# Designing a minibinder against TsaE

The binder covers a surface of TsaE made of the N-terminal strand, the helix after it and the C-terminal stretch. This tRNA threonylcarbamoyladenosine biosynthesis protein comes from the Bacteroidota/Chlorobiota group, and its 68-residue binder has two helices. All structures here are modelled, so every binding effect is a prediction, not a measurement.

Target sequence: MIIYTNSEEETIHTAEKFAAGLTPGDIVALYGDLGTGKTEFTKGICNYFGVEEIVTSPTFTIVNKYNAKINKKPLTIYHIDLYRLEKEAELLEIGFNEYLNDDEAITIIEWSDRTNQIPTRSIKVKIMYKPDEDDFRIIEIIHPELEEIGV

Starting binder: SKEARRKRRIRIARHFIRLLKDYRGMVEYYKRQAGDGELPELSRIYREADAEIKELERMLAAVEAEGQ

This is the structural model for those sequences.
């Protein structure tokens, strides 16, 4: 689906509404250039799940862990930023597959285009700006369970 | 299981329909404020959102019928 937003607040709100369909074990793969709103979309997901920590991209640590809640139960959110990834082997060193295989957590991956190891079961969110419209964003959301795969 | 996957697809389809309906409402709001130069594009965006809702509703109905 394609959704258009006209402000940071609208992007965050869209992400909050999107988050209502997420369950533990889900992976959200974020795509888009610097400044398009990937971190704002992450904030919206975290807001929905009751994260009270400050949500910022983990540029240095690569991975942040947030304490969240789903239906009054504890939920972990892993926030991964692949912007500084230089080699695919670095994914093994950070335990990337261990985060993706945690069926008690939701994993959000910024800069997902930096690797070919994004699982096909991931929900893809692509964020683009419209030329000549500073606050305008194009948000494409692709859920693998809703894609028509050729027979 | 096949039934678990079917139930998951129903839940996700219903959620995406709800998300798109909220979005279509927001596009309607922008159309009411649009100048003449912006209204044709916003009207196209509205129709595309509406068409995607109808496609998801068709898919949902087909998936629901598989369990009967």
């Amino acid at each position: 689906m394609i959704i258009y937003t006209n402000s940071e607040e609208e992007t965050i709100h869209t992400a909050e509404k999107f988050a209502a369909g997420l369950t533990p074990g889900d992976i959200v793969a974020l795509y888009g250039d610097l400044g398009t709103g990937k971190t704002e979309f992450t904030k919206g997901i975290c807001n929905y799940f009751g994260v009270e920590e400050i949500v910022t991209s983990p540029t240095f640590t690569i991975v942040n862990k947030y304490n969240a809640k789903i239906n009054k139960k504890p939920l972990t959110i892993y926030h991964i930023d692949l912007y500084r990834l230089e080699k695919e082997a670095e994914l093994l060193e950070i335990g990337f597959n261990e985060y993706l295989n945690d069926d008690e957590a939701i994993t959000i991956i910024e800069w997902s285009d930096r690797t070919n190891q994004i699982p096909t079961r991931s929900i893809k969110v692509k964020i683009m700006y419209k030329p000549d419209e500073d606050d305008f964003r194009i948000i494409e959301i692709i859920h693998p369970e809703l894609e028509e795969i050729g027979v | 299981s096949k039934e678990a996957r079917r139930k998951r697809r129903i839940r996700i389809a219903r959620h995406f329909i709800r998300l798109l309906k909220d979005y279509r409402g927001m596009v309607e709001y922008y159309k009411r404020q649009a100048g003449d130069g912006e209204l044709p594009e916003l009207s196209r965006i509205y129709r595309e959102a509406d068409a995607e809702i109808k496609e998801l509703e068709r898919m949902l109905a087909a998936v629901e019928a598989e369990g009967q």

Each variant is built on the incumbent, the best design so far. Mutated residues belong to the binder, and the partners they touch belong to the target.

## 1. R9K/E41Q

Problem: Arg9, in the first helix, hydrogen-bonds to the Glu145 backbone; Glu41, in the second, forms a salt bridge with Lys130. Evaluate R9K/E41Q: better binder, worse binder, or equivalent?

Solution: Equivalent, by prediction, so the starting design stays. Lys9 only grazes Glu145 and Leu146, and Gln41 has no steady partner. Both original links seem dispensable.

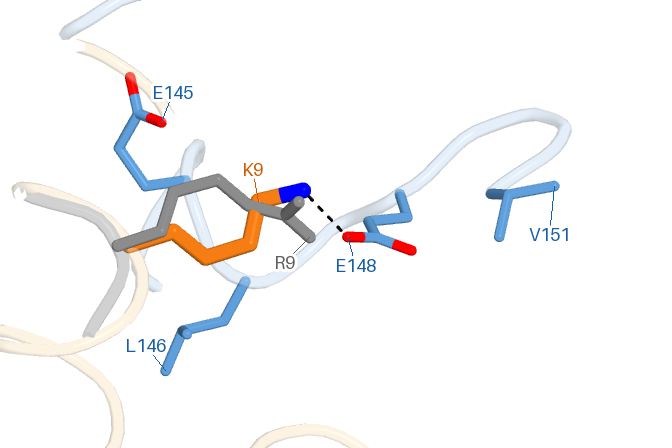
R9K near target Glu145 and Leu146, with the old side chain gray, the new one orange and target residues blue. The close-ups each come from a single predicted structure, whose polar contacts are dashed; the description keeps to bonds found in a majority of the models.

## 2. H15F

Problem: His15, in the first helix, hydrogen-bonds to the backbone of Lys17, Phe18 and Gly21 and lies against Phe18, Ala20 and Gly21. How should H15F rank against the incumbent?

Solution: Above it in predicted binding, so H15F is carried forward. Phe15 keeps the packing without the hydrogen bonds, and binder Glu48 gains a bond to target Tyr4. The phenyl ring may suit this largely nonpolar patch.

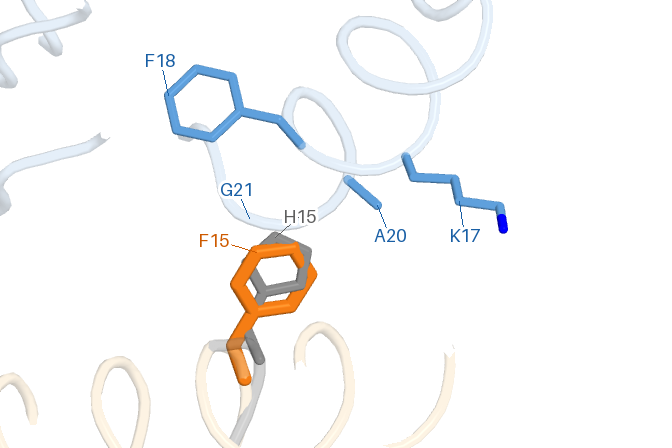
H15F beside target Phe18, Ala20 and Gly21.

## 3. R9I/Y23L

Problem: Arg9 bonds to the Glu145 backbone and touches Ile149. Tyr23, in the first helix, rests on Ile3 and bonds to the Tyr4 backbone. Is this binder improved by R9I/Y23L?

Solution: It appears not; predicted binding worsens sharply. Ile9 keeps only Ile149, and Leu23 only Ile3. Losing both backbone bonds together may matter, but neither mutation can be blamed individually.

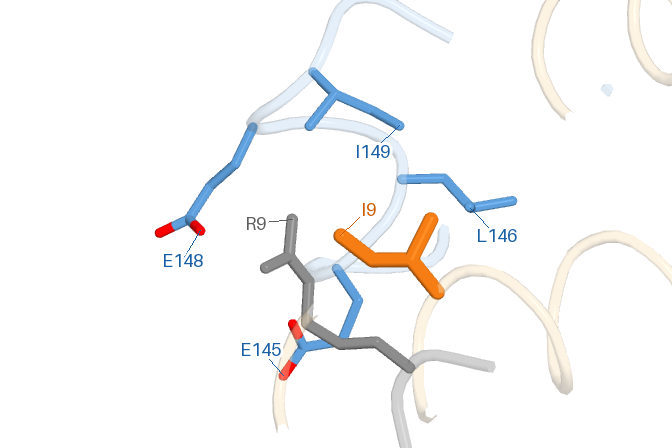
R9I near target Glu145 and Ile149.

## 4. F15Y

Problem: Phe15 covers Phe18, Ala20 and Gly21. Does binding get worse or better with F15Y?

Solution: Much worse, the prediction says. Tyr15 keeps that packing and adds bonds to the Lys17 and Phe18 backbone, while binder Glu48 loses target Tyr4. The hydroxyl may make the side chain too long to sit comfortably.

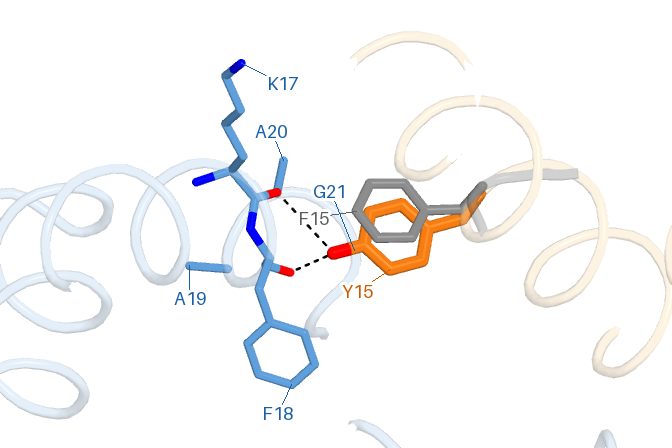
F15Y beside target Lys17, Phe18 and Gly21.

## 5. Y23F/E52I

Problem: Tyr23 holds Ile3 and the Tyr4 backbone. Glu52, in the second helix, touches Met1 and bonds to its backbone. Evaluate Y23F/E52I: better, worse, or equivalent?

Solution: A far worse binder, by prediction. The model cannot place this variant reliably, so its contacts are unknown. Both mutations remove groups that bond to the target's first strand, a possible cause.

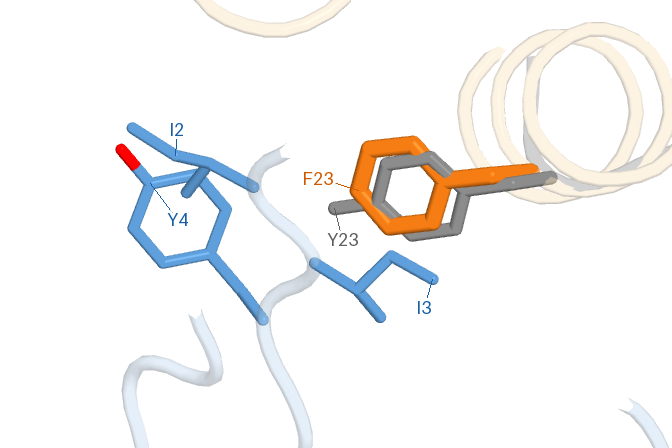
Y23F near target Ile3 and Tyr4, with the variant laid onto the earlier design's pose.

## 6. Y30K/I45Q

Problem: Tyr30, late in the first helix, only brushes Glu10; Ile45, in the second, rests on Tyr4. Where should Y30K/I45Q rank?

Solution: Above the incumbent in predicted binding, and both mutations are kept. Lys30 forms a salt bridge with Glu10 and a hydrogen bond with Asn6, while Gln45 still rests on Tyr4. Charge pairing plausibly helps, though neither mutation is tested alone.

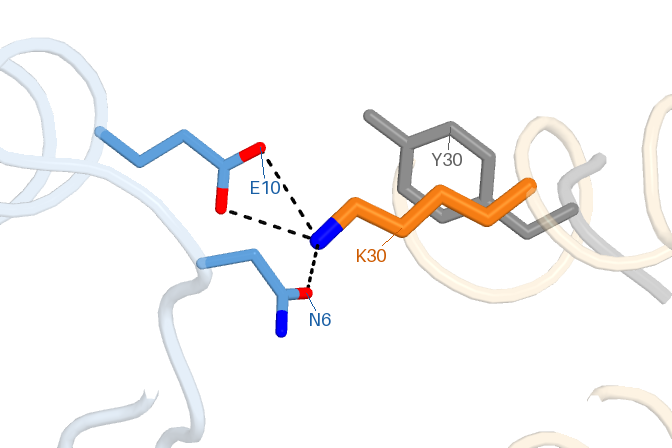
Y30K beside target Asn6 and Glu10.

## 7. E41S

Problem: Glu41 has now lost Lys130 and only skims Phe136. Does E41S improve the binder?

Solution: It appears not; predicted binding holds steady. Ser41 finds no lasting partner, suggesting that this position contributes little.

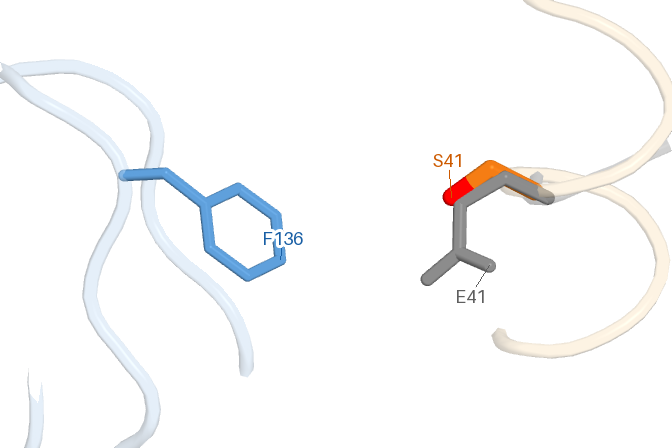
E41S near target Phe136.

## 8. L20V/M59F

Problem: Leu20, in the first helix, touches Met1; Met59, in the second, lies on Ile149 and Gly150. Is binding worse or better with L20V/M59F?

Solution: Most likely neither, as modelled. Val20 still reaches Met1, and Phe59 lies on Leu146 and Ile149. Both sites seem to accept different nonpolar shapes.

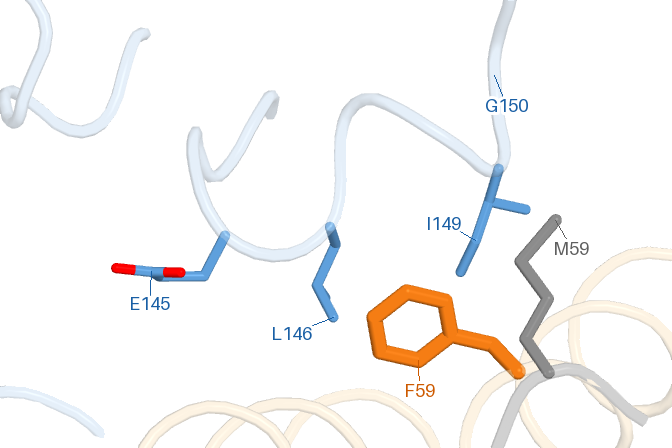
M59F beside target Leu146 and Ile149.

## 9. I12L/F16I

Problem: In the first helix, Ile12 sits against His143, Glu145 and Leu146, and Phe16 against Met1, Ile141, His143 and Leu146. Evaluate I12L/F16I: better, worse, or equivalent?

Solution: A worse binder, by prediction. Leu12 loses Glu145, Ile16 loses Ile141 and His143, and binder Arg5 loses its salt bridge to Glu145. The altered branching may fit poorly, but the two effects cannot be separated.

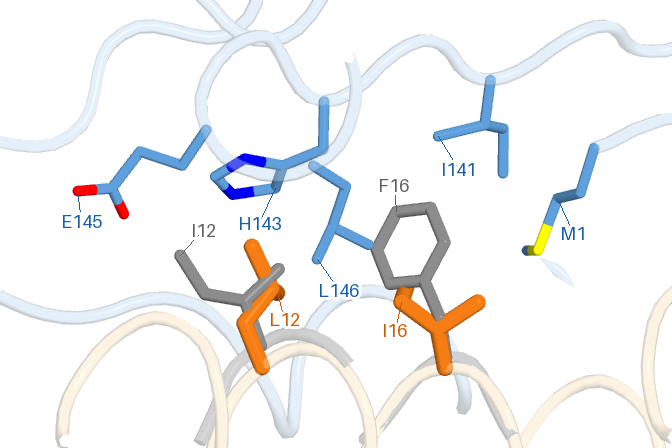
I12L/F16I among target Met1, Ile141, His143, Glu145 and Leu146.

## 10. A13L/F15N

Problem: Ala13, in the first helix, scarcely reaches Leu146; Phe15 covers Phe18, Ala20 and Gly21. How should A13L/F15N rank?

Solution: Level with the incumbent in predicted binding. Leu13 packs against Leu146, while Asn15 touches only Gly21, bonding to its backbone. These gains, and new links from binder Asp22 to target His13 and Lys17, may offset the missing ring.

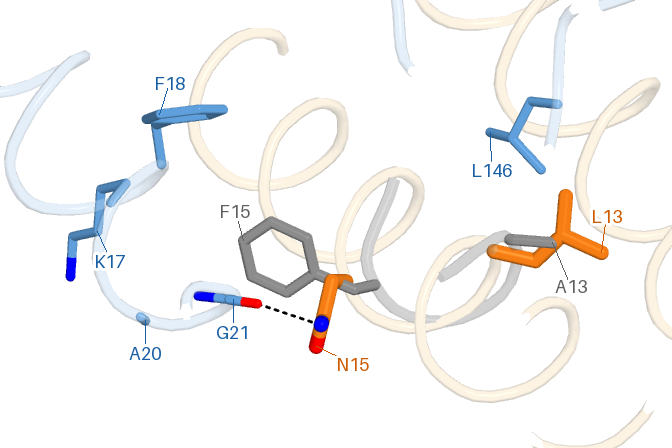
A13L/F15N near target Phe18, Gly21 and Leu146.

## 11. F16L/Y23F

Problem: Phe16 contacts Met1, Ile141, His143 and Leu146; Tyr23 lies on Ile3 and Tyr4, bonding to the latter's backbone. Is the binder improved by F16L/Y23F?

Solution: It appears not; the prediction hardly moves. Leu16 keeps Met1 and Leu146, and Phe23 packs as before without the bond. Neither the ring at 16 nor the hydroxyl at 23 seems essential here. That casts suspicion on E52I in variant 5, although the incumbent has since changed.

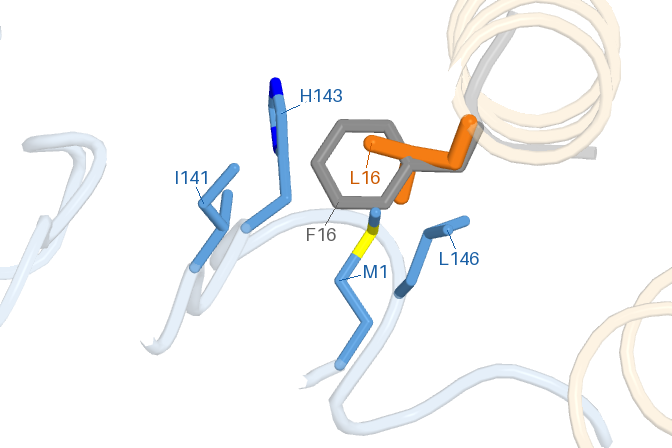
F16L among target Met1, Ile141, His143 and Leu146.

## 12. Y23N

Problem: Tyr23 spans Ile3 and Tyr4. Does binding get worse or better with Y23N?

Solution: Neither, the prediction suggests. Asn23 touches only Ile3, but binder Arg44 gains a hydrogen bond to target Tyr4, which may compensate.

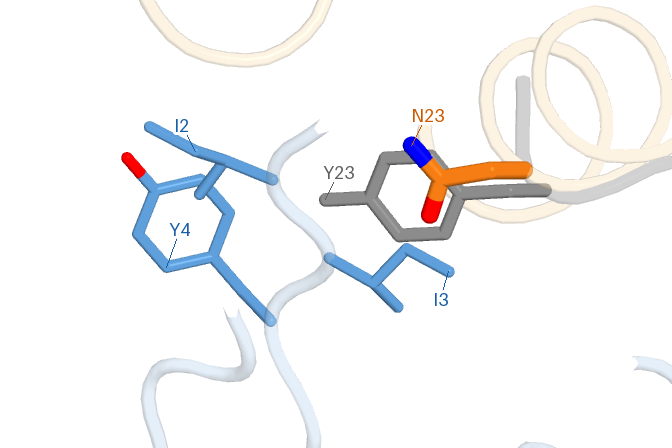
Y23N beside target Ile3 and Tyr4.

## 13. Y23W

Problem: Tyr23 pairs its ring packing with a bond to the Tyr4 backbone. Evaluate Y23W: better, worse, or equivalent?

Solution: Equivalent, as computed. Trp23 covers Ile3 and Tyr4 without the bond. The site apparently has room for a larger ring but does not reward it.

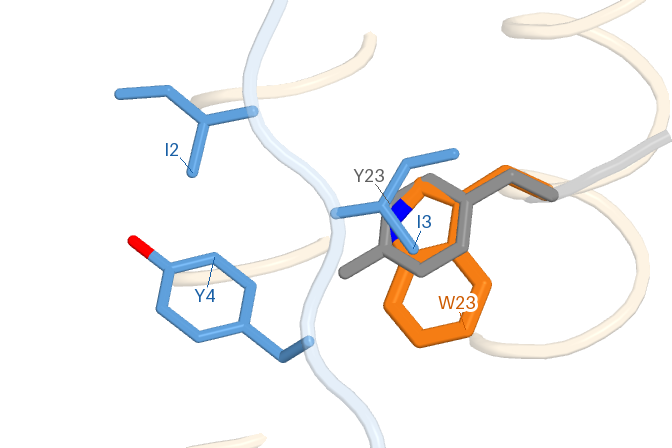
Y23W beside target Ile3 and Tyr4.

## 14. A13I

Problem: Ala13 makes only glancing contact with Leu146. Where should A13I rank?

Solution: Level with the incumbent in predicted binding. Ile13 reaches Leu146, while binder Glu48 loses its bond to target Tyr4. As with leucine, added bulk here brings no evident net gain.

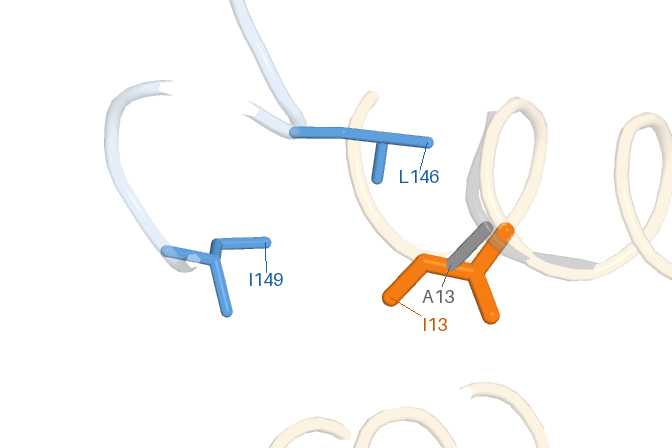
A13I near target Leu146 and Ile149.

## 15. I12Y

Problem: Ile12 nestles against His143, Glu145 and Leu146. Does I12Y improve the binder?

Solution: It appears not; predicted binding worsens. Tyr12 keeps those partners and adds a hydrogen bond to Asp26, though binder Glu48 loses target Tyr4. The contacts offer no clear explanation; with variant 9, the result hints that isoleucine's shape fits best.

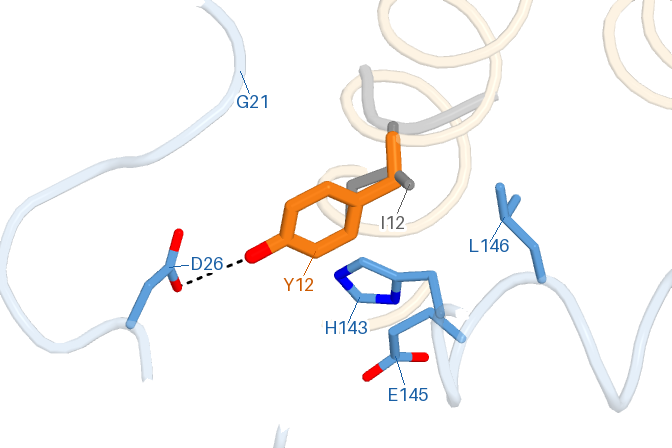
I12Y among target Asp26, His143, Glu145 and Leu146.

## 16. R9H/F15H

Problem: Arg9 bonds to the Glu145 backbone and touches Glu148 and Ile149; Phe15 covers Phe18, Ala20 and Gly21. Is binding worse or better with R9H/F15H?

Solution: Most likely neither, as modelled. His9 bonds to Glu145, and His15 keeps the packing while bonding to the Phe18 and Gly21 backbone. Phenylalanine's earlier advantage may depend on its surroundings, or His9 may mask a loss.

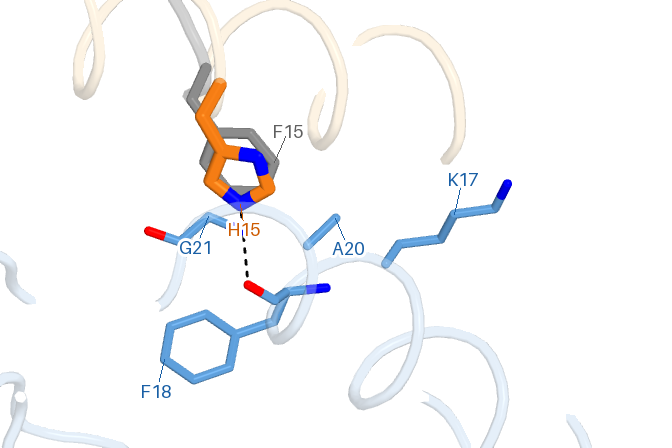
F15H beside target Phe18, Ala20 and Gly21.

## 17. F16Y/E52D

Problem: Phe16 lies among Met1, Ile141, His143 and Leu146; Glu52 touches Met1 and bonds to its backbone. Evaluate F16Y/E52D: better, worse, or equivalent?

Solution: A better binder, by prediction, and the new incumbent. Tyr16 keeps the same partners, while the shorter Asp52 only grazes Met1 and Ile2. Binder Arg44 gains a bond to target Tyr4, and binder Glu55 meets target Ile149. The helices may settle more favorably, but neither mutation can be credited alone.

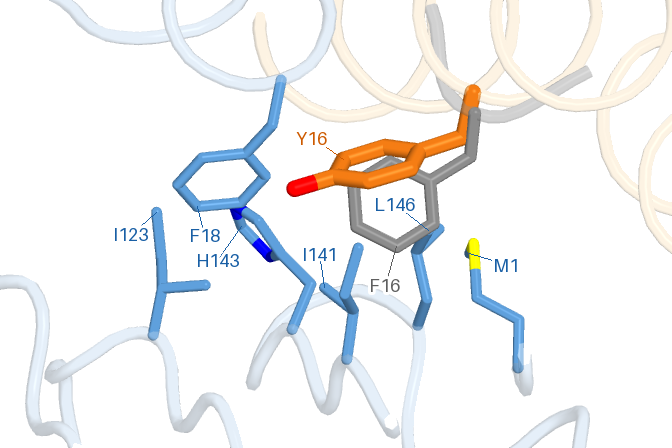
F16Y among target Met1, Ile141, His143 and Leu146.

## 18. M59L

Problem: Met59 now rests on Leu146 and Ile149. How should M59L rank?

Solution: Level with the incumbent in predicted binding. Leu59 keeps only Leu146, again suggesting that the exact nonpolar shape matters little here.

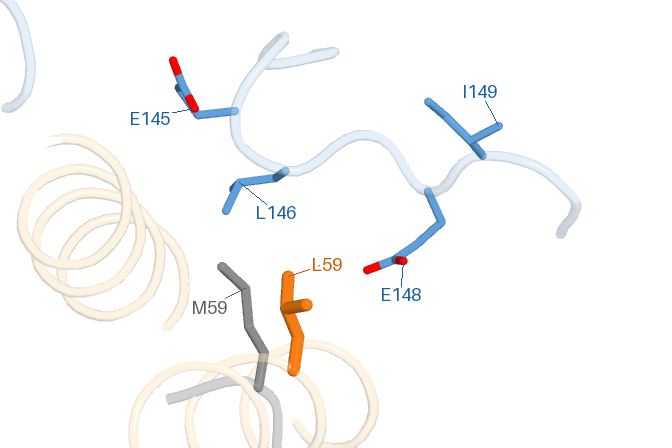
M59L near target Leu146 and Ile149.

## 19. F15M/R44A

Problem: Phe15 covers Phe18, Ala20 and Gly21; Arg44, in the second helix, hydrogen-bonds to Tyr4. Is the binder improved by F15M/R44A?

Solution: It appears not; predicted binding weakens. Met15 touches only Gly21, Ala44 has no steady partner, and binder Glu48 also lets go of target Tyr4. Thinner contact at both sites may be responsible, in unknown shares.

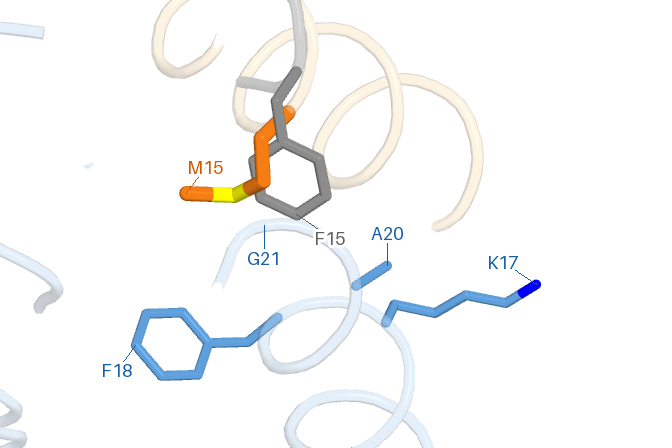
F15M beside target Phe18, Ala20 and Gly21.

## The best design

Variant 17 is the overall best, carrying H15F/F16Y/Y30K/I45Q/E52D. It is predicted to bind far better than the starting design, with a confidently modelled interface.

Final binder: SKEARRKRRIRIARFYIRLLKDYRGMVEYKKRQAGDGELPELSRQYREADADIKELERMLAAVEAEGQ

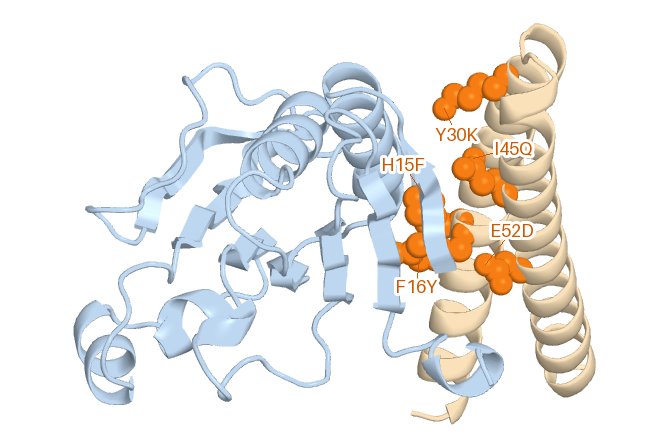
The final complex, with the target pale blue, the binder pale orange and side chains that differ from the start as orange spheres.

## What this target wants

The predictions favor a largely nonpolar face on the binder's first helix: isoleucine at 12 against target His143 and Leu146, phenylalanine at 15 over target Phe18, Ala20 and Gly21, and tyrosine at 16 (tested with Asp52) between target Met1 and Ile141. Binder Leu19, Leu20 and Tyr23 extend this face along the target's first strand.

Polar contacts surround it in the model. Binder Arg8, Arg9 and Lys30 pair with target Glu145, Glu148 and Glu10, respectively, while binder Arg44 and Glu48 bond to target Tyr4. Binder positions 13, 20, 41 and 59 tolerate the substitutions tried, as does 23 once Lys30 and Gln45 are present.

The predictions disfavor tyrosine at 12 or 15, even though it adds hydrogen bonds, and the pairs R9I/Y23L, Y23F/E52I, I12L/F16I and F15M/R44A.